# An antibody Fv against malonate decarboxylase acyl carrier protein

The target was bacterial malonate decarboxylase acyl carrier protein, whose residues carry no prefix here: METLNFKYAATKKISNRAHVGVVGSGDLEVLMEPSNDNFATVVIRTRFDGYKEIWKNILDEFFSTNAVAASFEINDFGATPGMVSMRLFQALEVSENE

The starting Fv, numbered sequentially along its heavy (H:) and light (L:) chains, was: VH: QVQLQESGPGLVKPSETLSLTCTVSGGWLDSPFSDWGWIRQPPGKGLEWIGSIDHSGNTSYNPSLKSRVTISVDTSKNQFSLKMNSMTAADTAVYYCARIIVSRGGNGGGRRDAYFAYWGQGTLVTVSS VL: QSALTQPPSVSGAPGQRVAISCTGSSATISSKNKVHWYQQLPRTAPKLLIYGGKQRASGVPDRFSGSQSGTSASLVITGLQPEDEADYFCQSVDSSTDTLVFGTGTKVTVL

Modelled complex:
Amino acid sequence: METLNFKYAATKKISNRAHVGVVGSGDLEVLMEPSNDNFATVVIRTRFDGYKEIWKNILDEFFSTNAVAASFEINDFGATPGMVSMRLFQALEVSENE
Amino acid sequence: QVQLQESGPGLVKPSETLSLTCTVSGGWLDSPFSDWGWIRQPPGKGLEWIGSIDHSGNTSYNPSLKSRVTISVDTSKNQFSLKMNSMTAADTAVYYCARIIVSRGGNGGGRRDAYFAYWGQGTLVTVSS
Amino acid sequence: QSALTQPPSVSGAPGQRVAISCTGSSATISSKNKVHWYQQLPRTAPKLLIYGGKQRASGVPDRFSGSQSGTSASLVITGLQPEDEADYFCQSVDSSTDTLVFGTGTKVTVL
């Protein structure tokens, strides 16, 4: 079990909280809240050790085009990189809903 | 997957203390985005929040029950507990534990926003002599 | 004496639209006091349907929708299905007492 922390510069504001995903095998939960600062902060709680570079690569790619000011908590239960990316985009869509 | 399971006696005598435990599997009690709570529902009736505890051990209680309720957490066992003193027949209900997702802020004004994302299956507690 | 009031029952035929109101006060429903909705199937625990006034929980069909305006909120079910027969509860935070409060509950009957 690992807790990972990442921080990205961000300028885009979001309107809504987002809560997506399923806390079960092969999936992840993403909790996302608007932030008042100019950062995206990400806390990852994962059941598997040694995947920090994979997480970094996914998040670097996501935030390179989606630099939103928000706090993220990710609770991972063995999601693939594709599932992680899908849940991040889903959370973004929910956070900008309307 | 995250699961919550209530355990404790199904029968309590009048005036005695109810003690229930919620065991959390597949999740983390120390998450700052979550409170852990107890809710009850008398048979055929509505839902009543009893109280909750945050990751730091701070408690909040329903004012109508506060004088006889204690909620505690044991992070080493991934458990949180309810004690309710002076039980009466009116306290007969299904008791649920739940994971409550709470707002950490991020809007001006700072009002708390909270919802019950995950529920245990519930345990019936009957108060009878 | 609940801080959130719902009609005791509503009914509709399969395929119809039903709406459930949740009426509160400025302390329980506002732009800061979001309303959440739960479905309780017979003899089961409640399940989250809607959070934050309008956001569907994971796995909830899009025929369920929530809205709020002023001191009131509404849950709408379109295309009513037999499996939607359940009790529905709204919930918010009462900012005057810092308590989590549930609505009085609504039984949905599918005819």

Every structure and every effect on binding described here came from computation, not experiment.

## The heavy-chain loops and the light-chain edge

The first variant combined H:G27->L, H:G106->R and H:Y115->M, and frankly, its predicted binding looked like a step backward. In CDR-H3, H:Y115 had rested against target R17 and hydrogen-bonded to target H19. Methionine, with no hydroxyl, only packed against H19. H:L27 reached N75 from CDR-H1, while H:R106 merely grazed N36. Hydrogen bonds from H:R104 to E33 and L:S58 to G21 also disappeared, so lost polar contacts may have outweighed the new packing.

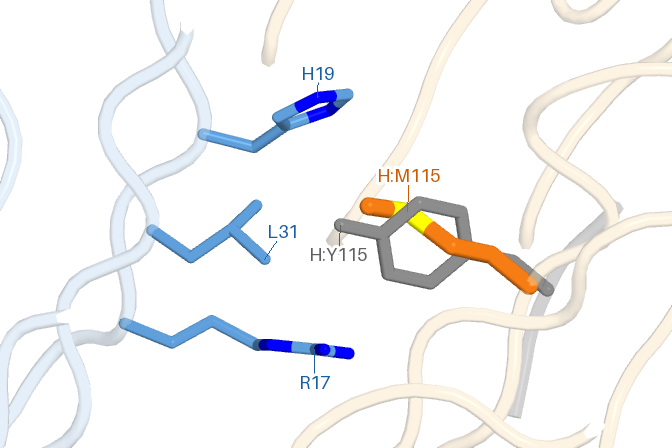
H:Y115->M beside target R17, H19 and L31, with the old side chain gray, the new one orange and target residues blue. The close-ups each come from a single predicted structure, whose polar contacts are dashed; the text goes by what most predictions agree on, which may be fewer bonds.

For H:G27->S, L:Y51->H and L:Q55->E, again made on the starting design, the prediction read affinity-neutral. Histidine at framework position L:51 kept a ring against target H19 but gave up tyrosine's hydrogen bond to that residue's backbone. In CDR-L2, L:E55 only brushed the helix residue V94, where glutamine had packed, and H:S27 found no lasting partner. The parent was kept.

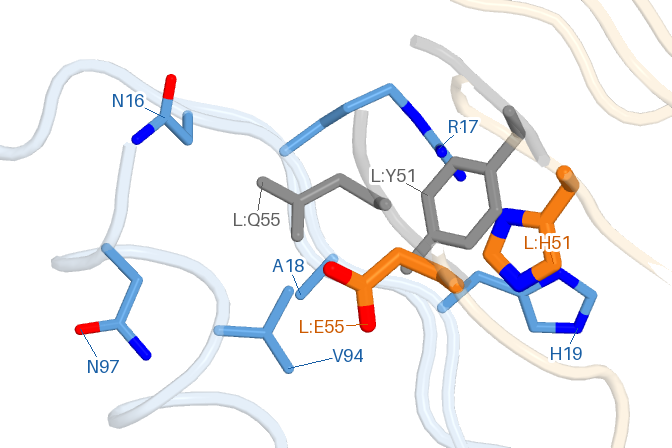
L:Y51->H and L:Q55->E near target R17, H19 and V94.

With H:I101->K and H:Y118->N, the modelled complex weakened sharply, and no reliable binding arrangement emerged. Both positions lay in CDR-H3, where H:I101 had nestled against H19 and L31 on the target's strands and H:Y118 had hydrogen-bonded to E29. Lysine probably brought charge into a spot suited to hydrocarbon, and asparagine lacked tyrosine's reach, though their effects could not be separated.

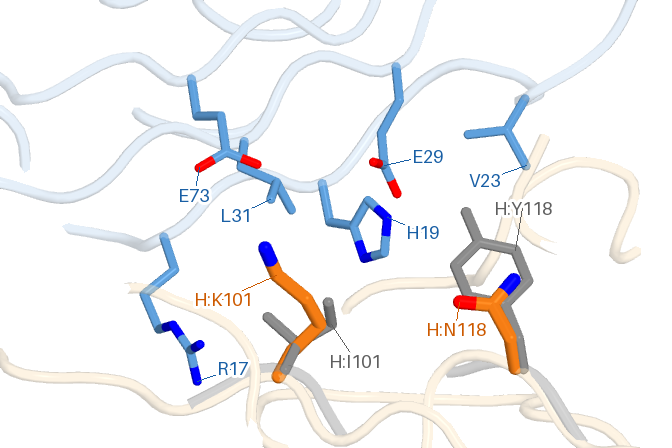
H:I101->K and H:Y118->N overlaid on the parent's pose, with target H19, V23, E29 and L31.

Taken alone, L:Y51->H looked like a wash for predicted binding and was not kept. Histidine again preserved the packing on target H19 without the backbone hydrogen bond, while L:Q55 gained a bond to the backbone of R17. Either the tyrosine's bond contributed little or the new one compensated.

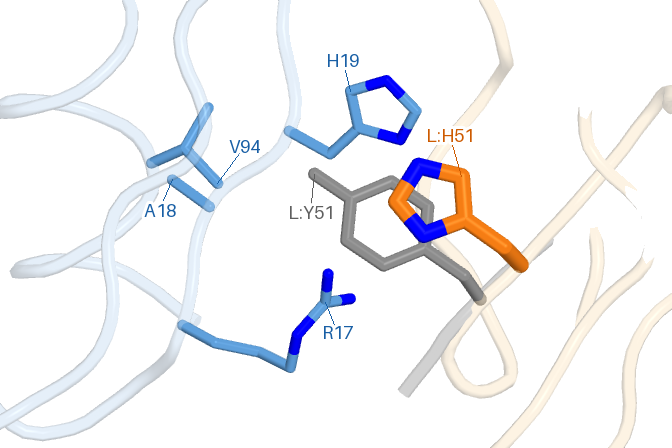
L:Y51->H among target R17, A18, H19 and V94.

## Around target F77, E33 and R17

The pair H:G26->Y and H:R104->L was computed to be affinity-enhancing, and this variant became the parent. In CDR-H1, glycine had only skimmed R47 and F77, whereas tyrosine laid an aromatic side chain against F77. In CDR-H3, leucine retained arginine's backbone hydrogen bond to E33 and added packing there, a reminder that even glutamate offers carbon atoms to lean on. New hydrogen bonds also joined H:Q1 and L:K54 to the backbones of V23 and E98, respectively. Either mutation, or both, could have supplied the gain.

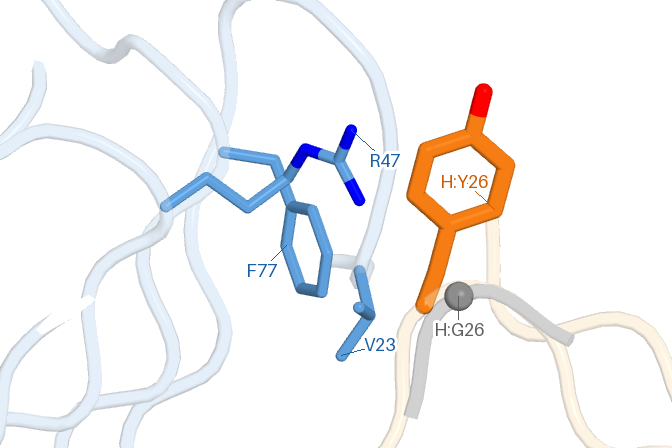
H:G26->Y beside target V23, R47 and F77.

After H:G27->Y, H:D113->A and L:Y51->L, the predicted complex became far weaker, and the Fv could not be placed with confidence. Alanine removed the carboxylate that had formed a salt bridge from CDR-H3 to R17, and leucine removed the ring and hydroxyl that had engaged target H19. Tyrosine also added bulk where glycine had made no stable contact. Any of these might have been responsible.

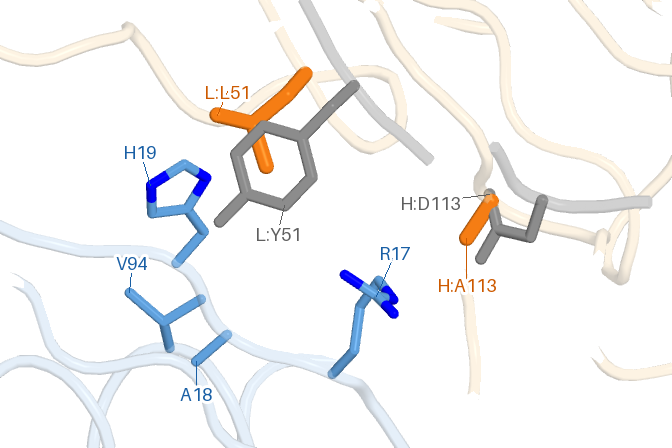
L:Y51->L and H:D113->A near target R17, H19 and V94.

The variant with H:Y26->G, H:W28->F and H:L104->K looked like a setback in the prediction. In CDR-H1, H:F28 touched the same residues as tryptophan had: M1, R45, N75 and F77. The clearer losses lay elsewhere, as H:G26 scarcely reached F77 and H:K104 kept its backbone bond to E33 without the packing. Backbone bonds from H:Q1 and H:V2 to V23 vanished too. Undoing the recently gained packing was a plausible cause, although the smaller ring could not be cleared.

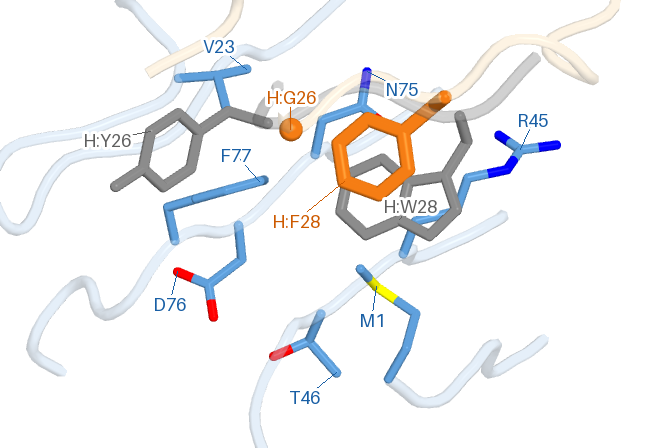
H:W28->F and H:Y26->G with target M1, V23, R45, N75 and F77.

## The light chain and CDR-H3

For L:S30->G, the computed verdict was affinity-enhancing, and the mutation was carried forward. Neither residue at this CDR-L1 position held a steady contact with the target, and the only change elsewhere was that H:W28 stopped packing against F77. The contacts did not explain the gain.

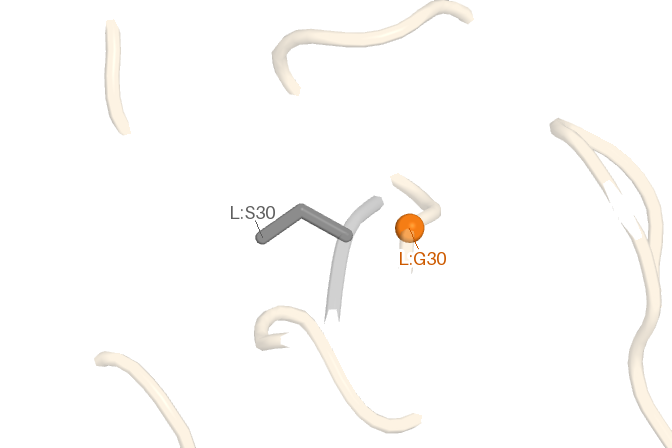
L:S30->G, with no target residue near enough to draw.

Owing to H:G27->M, H:I101->G and H:Y118->Q together, the modelled complex weakened greatly and had no well-defined geometry. In this parent, the backbone of H:G27 hydrogen-bonded to R45, an arrangement that methionine may have disturbed. Glycine at H:101 deleted the side chain that had covered target H19 and L31, and glutamine may have been unable to reproduce the bond from H:Y118 to E29.

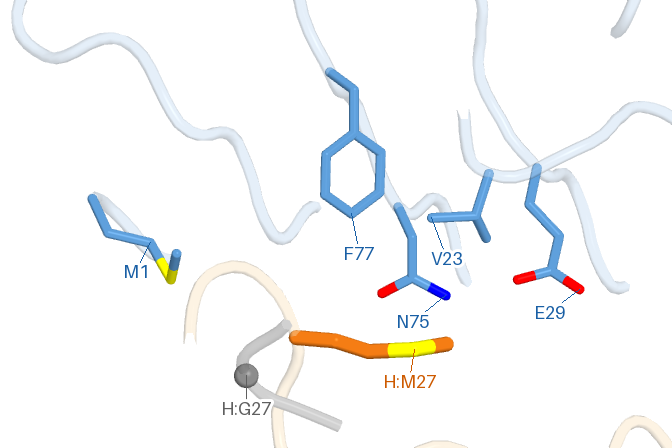
H:G27->M near target M1, V23, N75 and F77.

The combination of H:D113->L, L:Y51->H and L:S96->N looked like an improvement in predicted binding, and it became the parent. H:L113 gave up aspartate's salt bridge and backbone hydrogen bond to R17 but still packed against it, so pairing that charge appeared dispensable. L:H51 stayed against target H19, and L:N96 in CDR-L3 made no lasting contact. Meanwhile, H:Y118 switched its hydrogen bond from E29 to the V23 backbone, and L:S58 settled against G21. The histidine had been neutral alone in an earlier parent, but no single mutation could be credited here.

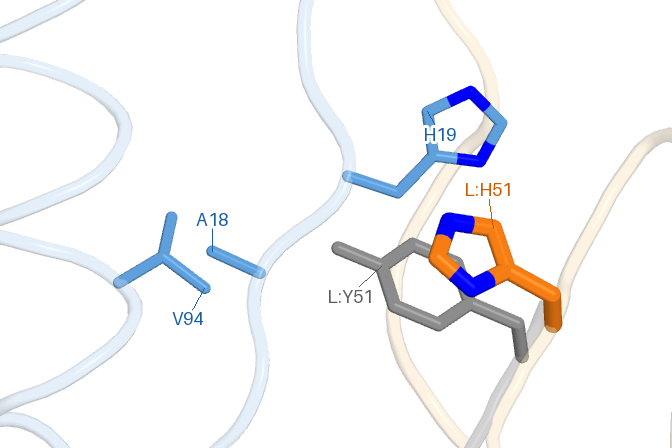
L:Y51->H beside target A18, H19 and V94.

## CDR-H1 and the target's strands

The set H:S31->E, H:F33->V and H:R99->K was predicted to be strongly affinity-reducing, leaving no dependable model of the complex. These positions faced an acidic stretch: H:S31 had hydrogen-bonded to E73, H:R99 in CDR-H3 had formed salt bridges with E29 and E73, and H:F33 had lain across L31, E33, S71 and E73. A new glutamate probably repelled E73, valine offered less surface than the ring, and lysine kept arginine's charge without its broad hydrogen-bonding head.

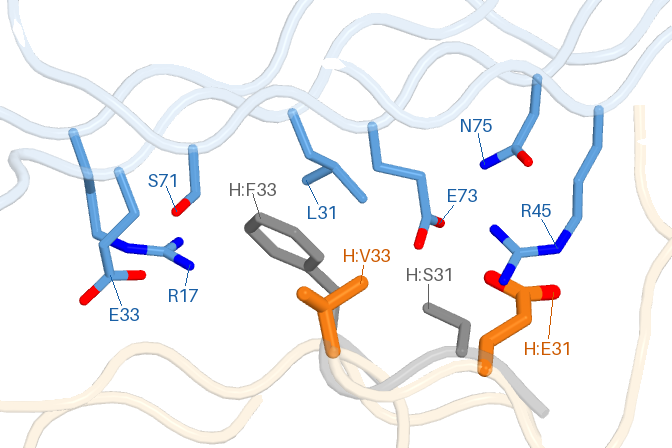
H:F33->V and H:S31->E overlaid on the parent's pose, with target L31, E33, S71 and E73.

With H:S31->R and H:Y118->L, the computed complex weakened severely and its arrangement became uncertain. Arginine might seem a natural partner for E73, but it was much longer than the serine that had bonded there, and the target's positive R45 lay nearby. Leucine's side chain, in turn, could not replace the hydrogen bond from H:Y118 to the V23 backbone. Either problem might have sufficed.

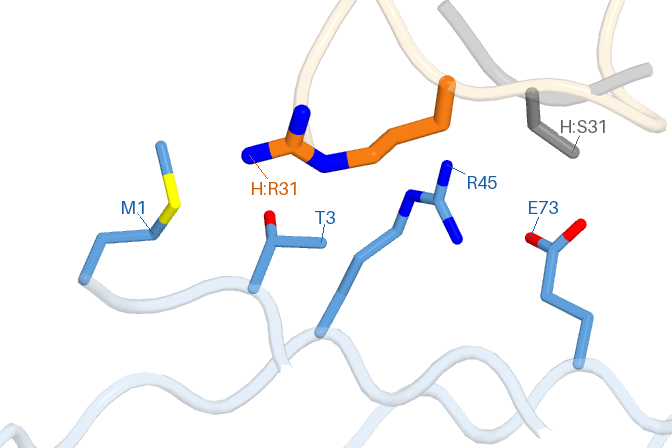
H:S31->R near target M1, T3, R45 and E73.

Frankly, the variant carrying H:W28->D, H:Y118->I and L:Q55->Y looked like a long step backward in the prediction, with no trustworthy placement on the target. Aspartate put a small charged group where tryptophan had covered V23 and N75, and isoleucine lacked the hydroxyl to bond with V23. L:Q55 had only grazed R17, H19 and V94, making the heavy-chain losses likelier causes, although crowding by the new tyrosine remained possible.

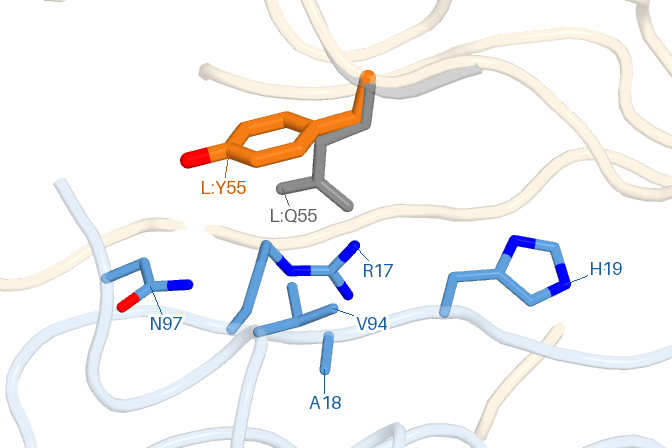
L:Q55->Y overlaid on the parent's pose, near target R17, H19 and V94.

For H:F33->Y with H:L104->K, the prediction read affinity-reducing. Tyrosine held on to L31, E33 and E73 but no longer packed against S71. Lysine again kept only the backbone bond to E33, forming no salt bridge despite its opposite charge. Backbone bonds from H:G27 to R45 and H:V102 to R17 were lost as well, suggesting a looser fit of both loops.

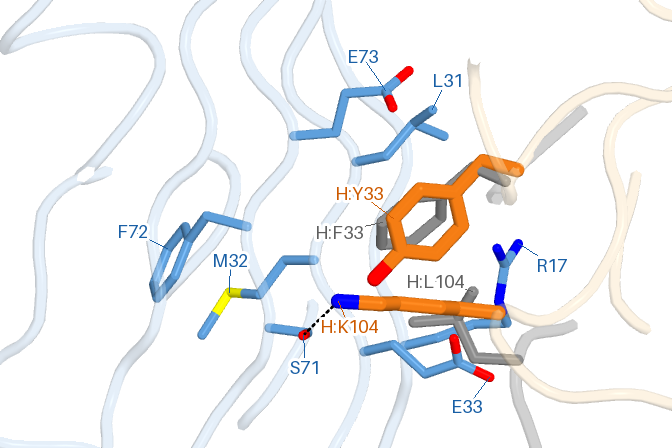
H:F33->Y and H:L104->K with target L31, E33, S71 and E73.

Owing to H:F33->G alone, the predicted complex weakened drastically, and no clear binding mode remained. Glycine removed the ring that had spanned L31, E33, S71 and E73, and may also have made the loop more flexible. Because nothing else was mutated, this was direct evidence that the modelled interface depended on that phenylalanine.

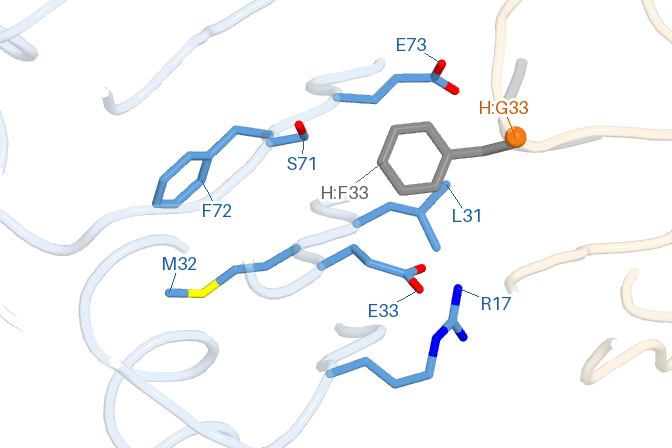
H:F33->G overlaid on the parent's pose, with target L31, E33, S71 and E73.

## Side-chain shape in CDR-H1 and CDR-H3

The H:Y26->T and H:L113->F double mutant looked far poorer in predicted binding, and its position on the target was unresolved. In this parent, H:Y26 packed against M1, V23, R45, N75 and F77 and hydrogen-bonded to the backbones of R45 and D76. Threonine kept a hydroxyl but was probably too short to span that site. Phenylalanine may also have fitted less well than leucine beside R17.

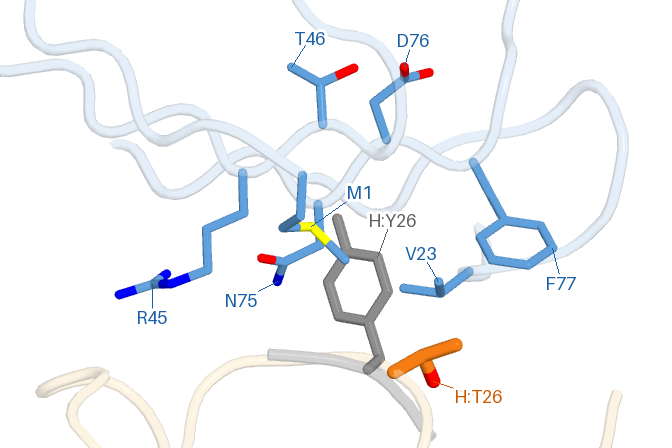
H:Y26->T overlaid on the parent's pose, with target M1, V23, R45, N75, D76 and F77.

Together, H:F33->L, H:I101->V and H:S103->M were computed to be strongly affinity-reducing, and no convincing complex formed. Leucine and valine stayed hydrophobic but trimmed side chains that had both pressed on target L31. Methionine added bulk where serine had only brushed R17 and E33. The result suggested that this surface needed a matching shape as well as nonpolar character.

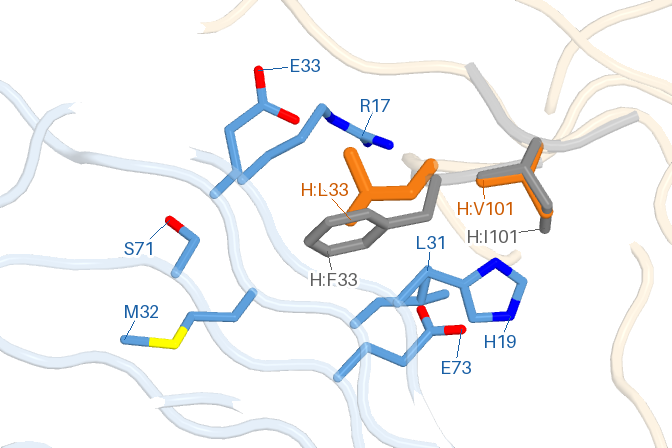
H:F33->L and H:I101->V overlaid on the parent's pose, with target H19, L31, E33 and E73.

With H:L104->H, the modelled complex weakened. Leucine had both packed against E33 and bonded to it through the backbone, whereas histidine made no persistent target contact. The backbone bond from H:V102 to R17 also went, although H:Y115 gained a hydrogen bond to R17. The rigid, polar ring apparently seated this part of CDR-H3 less well than leucine did.

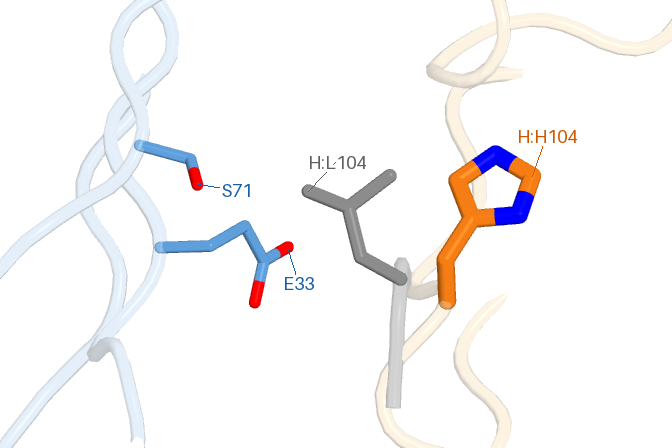
H:L104->H beside target E33 and S71.

## What the target wants from a binder

The best design carried H:G26->Y, H:R104->L, H:D113->L, L:S30->G, L:Y51->H and L:S96->N, and its predicted binding was far better than the starting design's.

Its sequence was: VH: QVQLQESGPGLVKPSETLSLTCTVSYGWLDSPFSDWGWIRQPPGKGLEWIGSIDHSGNTSYNPSLKSRVTISVDTSKNQFSLKMNSMTAADTAVYYCARIIVSLGGNGGGRRLAYFAYWGQGTLVTVSS VL: QSALTQPPSVSGAPGQRVAISCTGSSATIGSKNKVHWYQQLPRTAPKLLIHGGKQRASGVPDRFSGSQSGTSASLVITGLQPEDEADYFCQSVDSNTDTLVFGTGTKVTVL

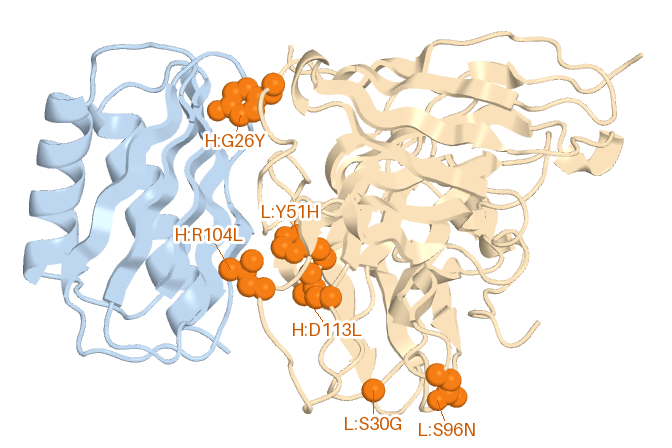
The whole final complex, with the target pale blue, the binder pale orange and side chains that differ from the start as orange spheres.

The predictions favored close packing across the target's strands. Single mutations supported phenylalanine at H:33, over L31 and E73, and leucine at H:104, against E33. Combined mutations pointed less directly to tyrosine at H:26 beside F77, a large aromatic at H:28 and isoleucine at H:101 against H19 and L31.

Around that packing, the favored design kept specific polar partners: H:D30 for R45, a small H:S31 for E73, a positive H:R99 for E29 and E73, H:Y115 for H19 and H:Y118 for the V23 backbone. Target R17 accepted leucine in place of aspartate at H:113, and L:51 accepted tyrosine or histidine. Glycine at L:30 helped for no evident reason.

The predictions argued against removing the ring at H:33 or putting histidine at H:104. With less certainty, they also disfavored shrinking H:Y26 or H:I101, replacing H:Y118, and placing charged side chains at H:28, H:31, H:101 or H:104, even where an opposite charge lay nearby.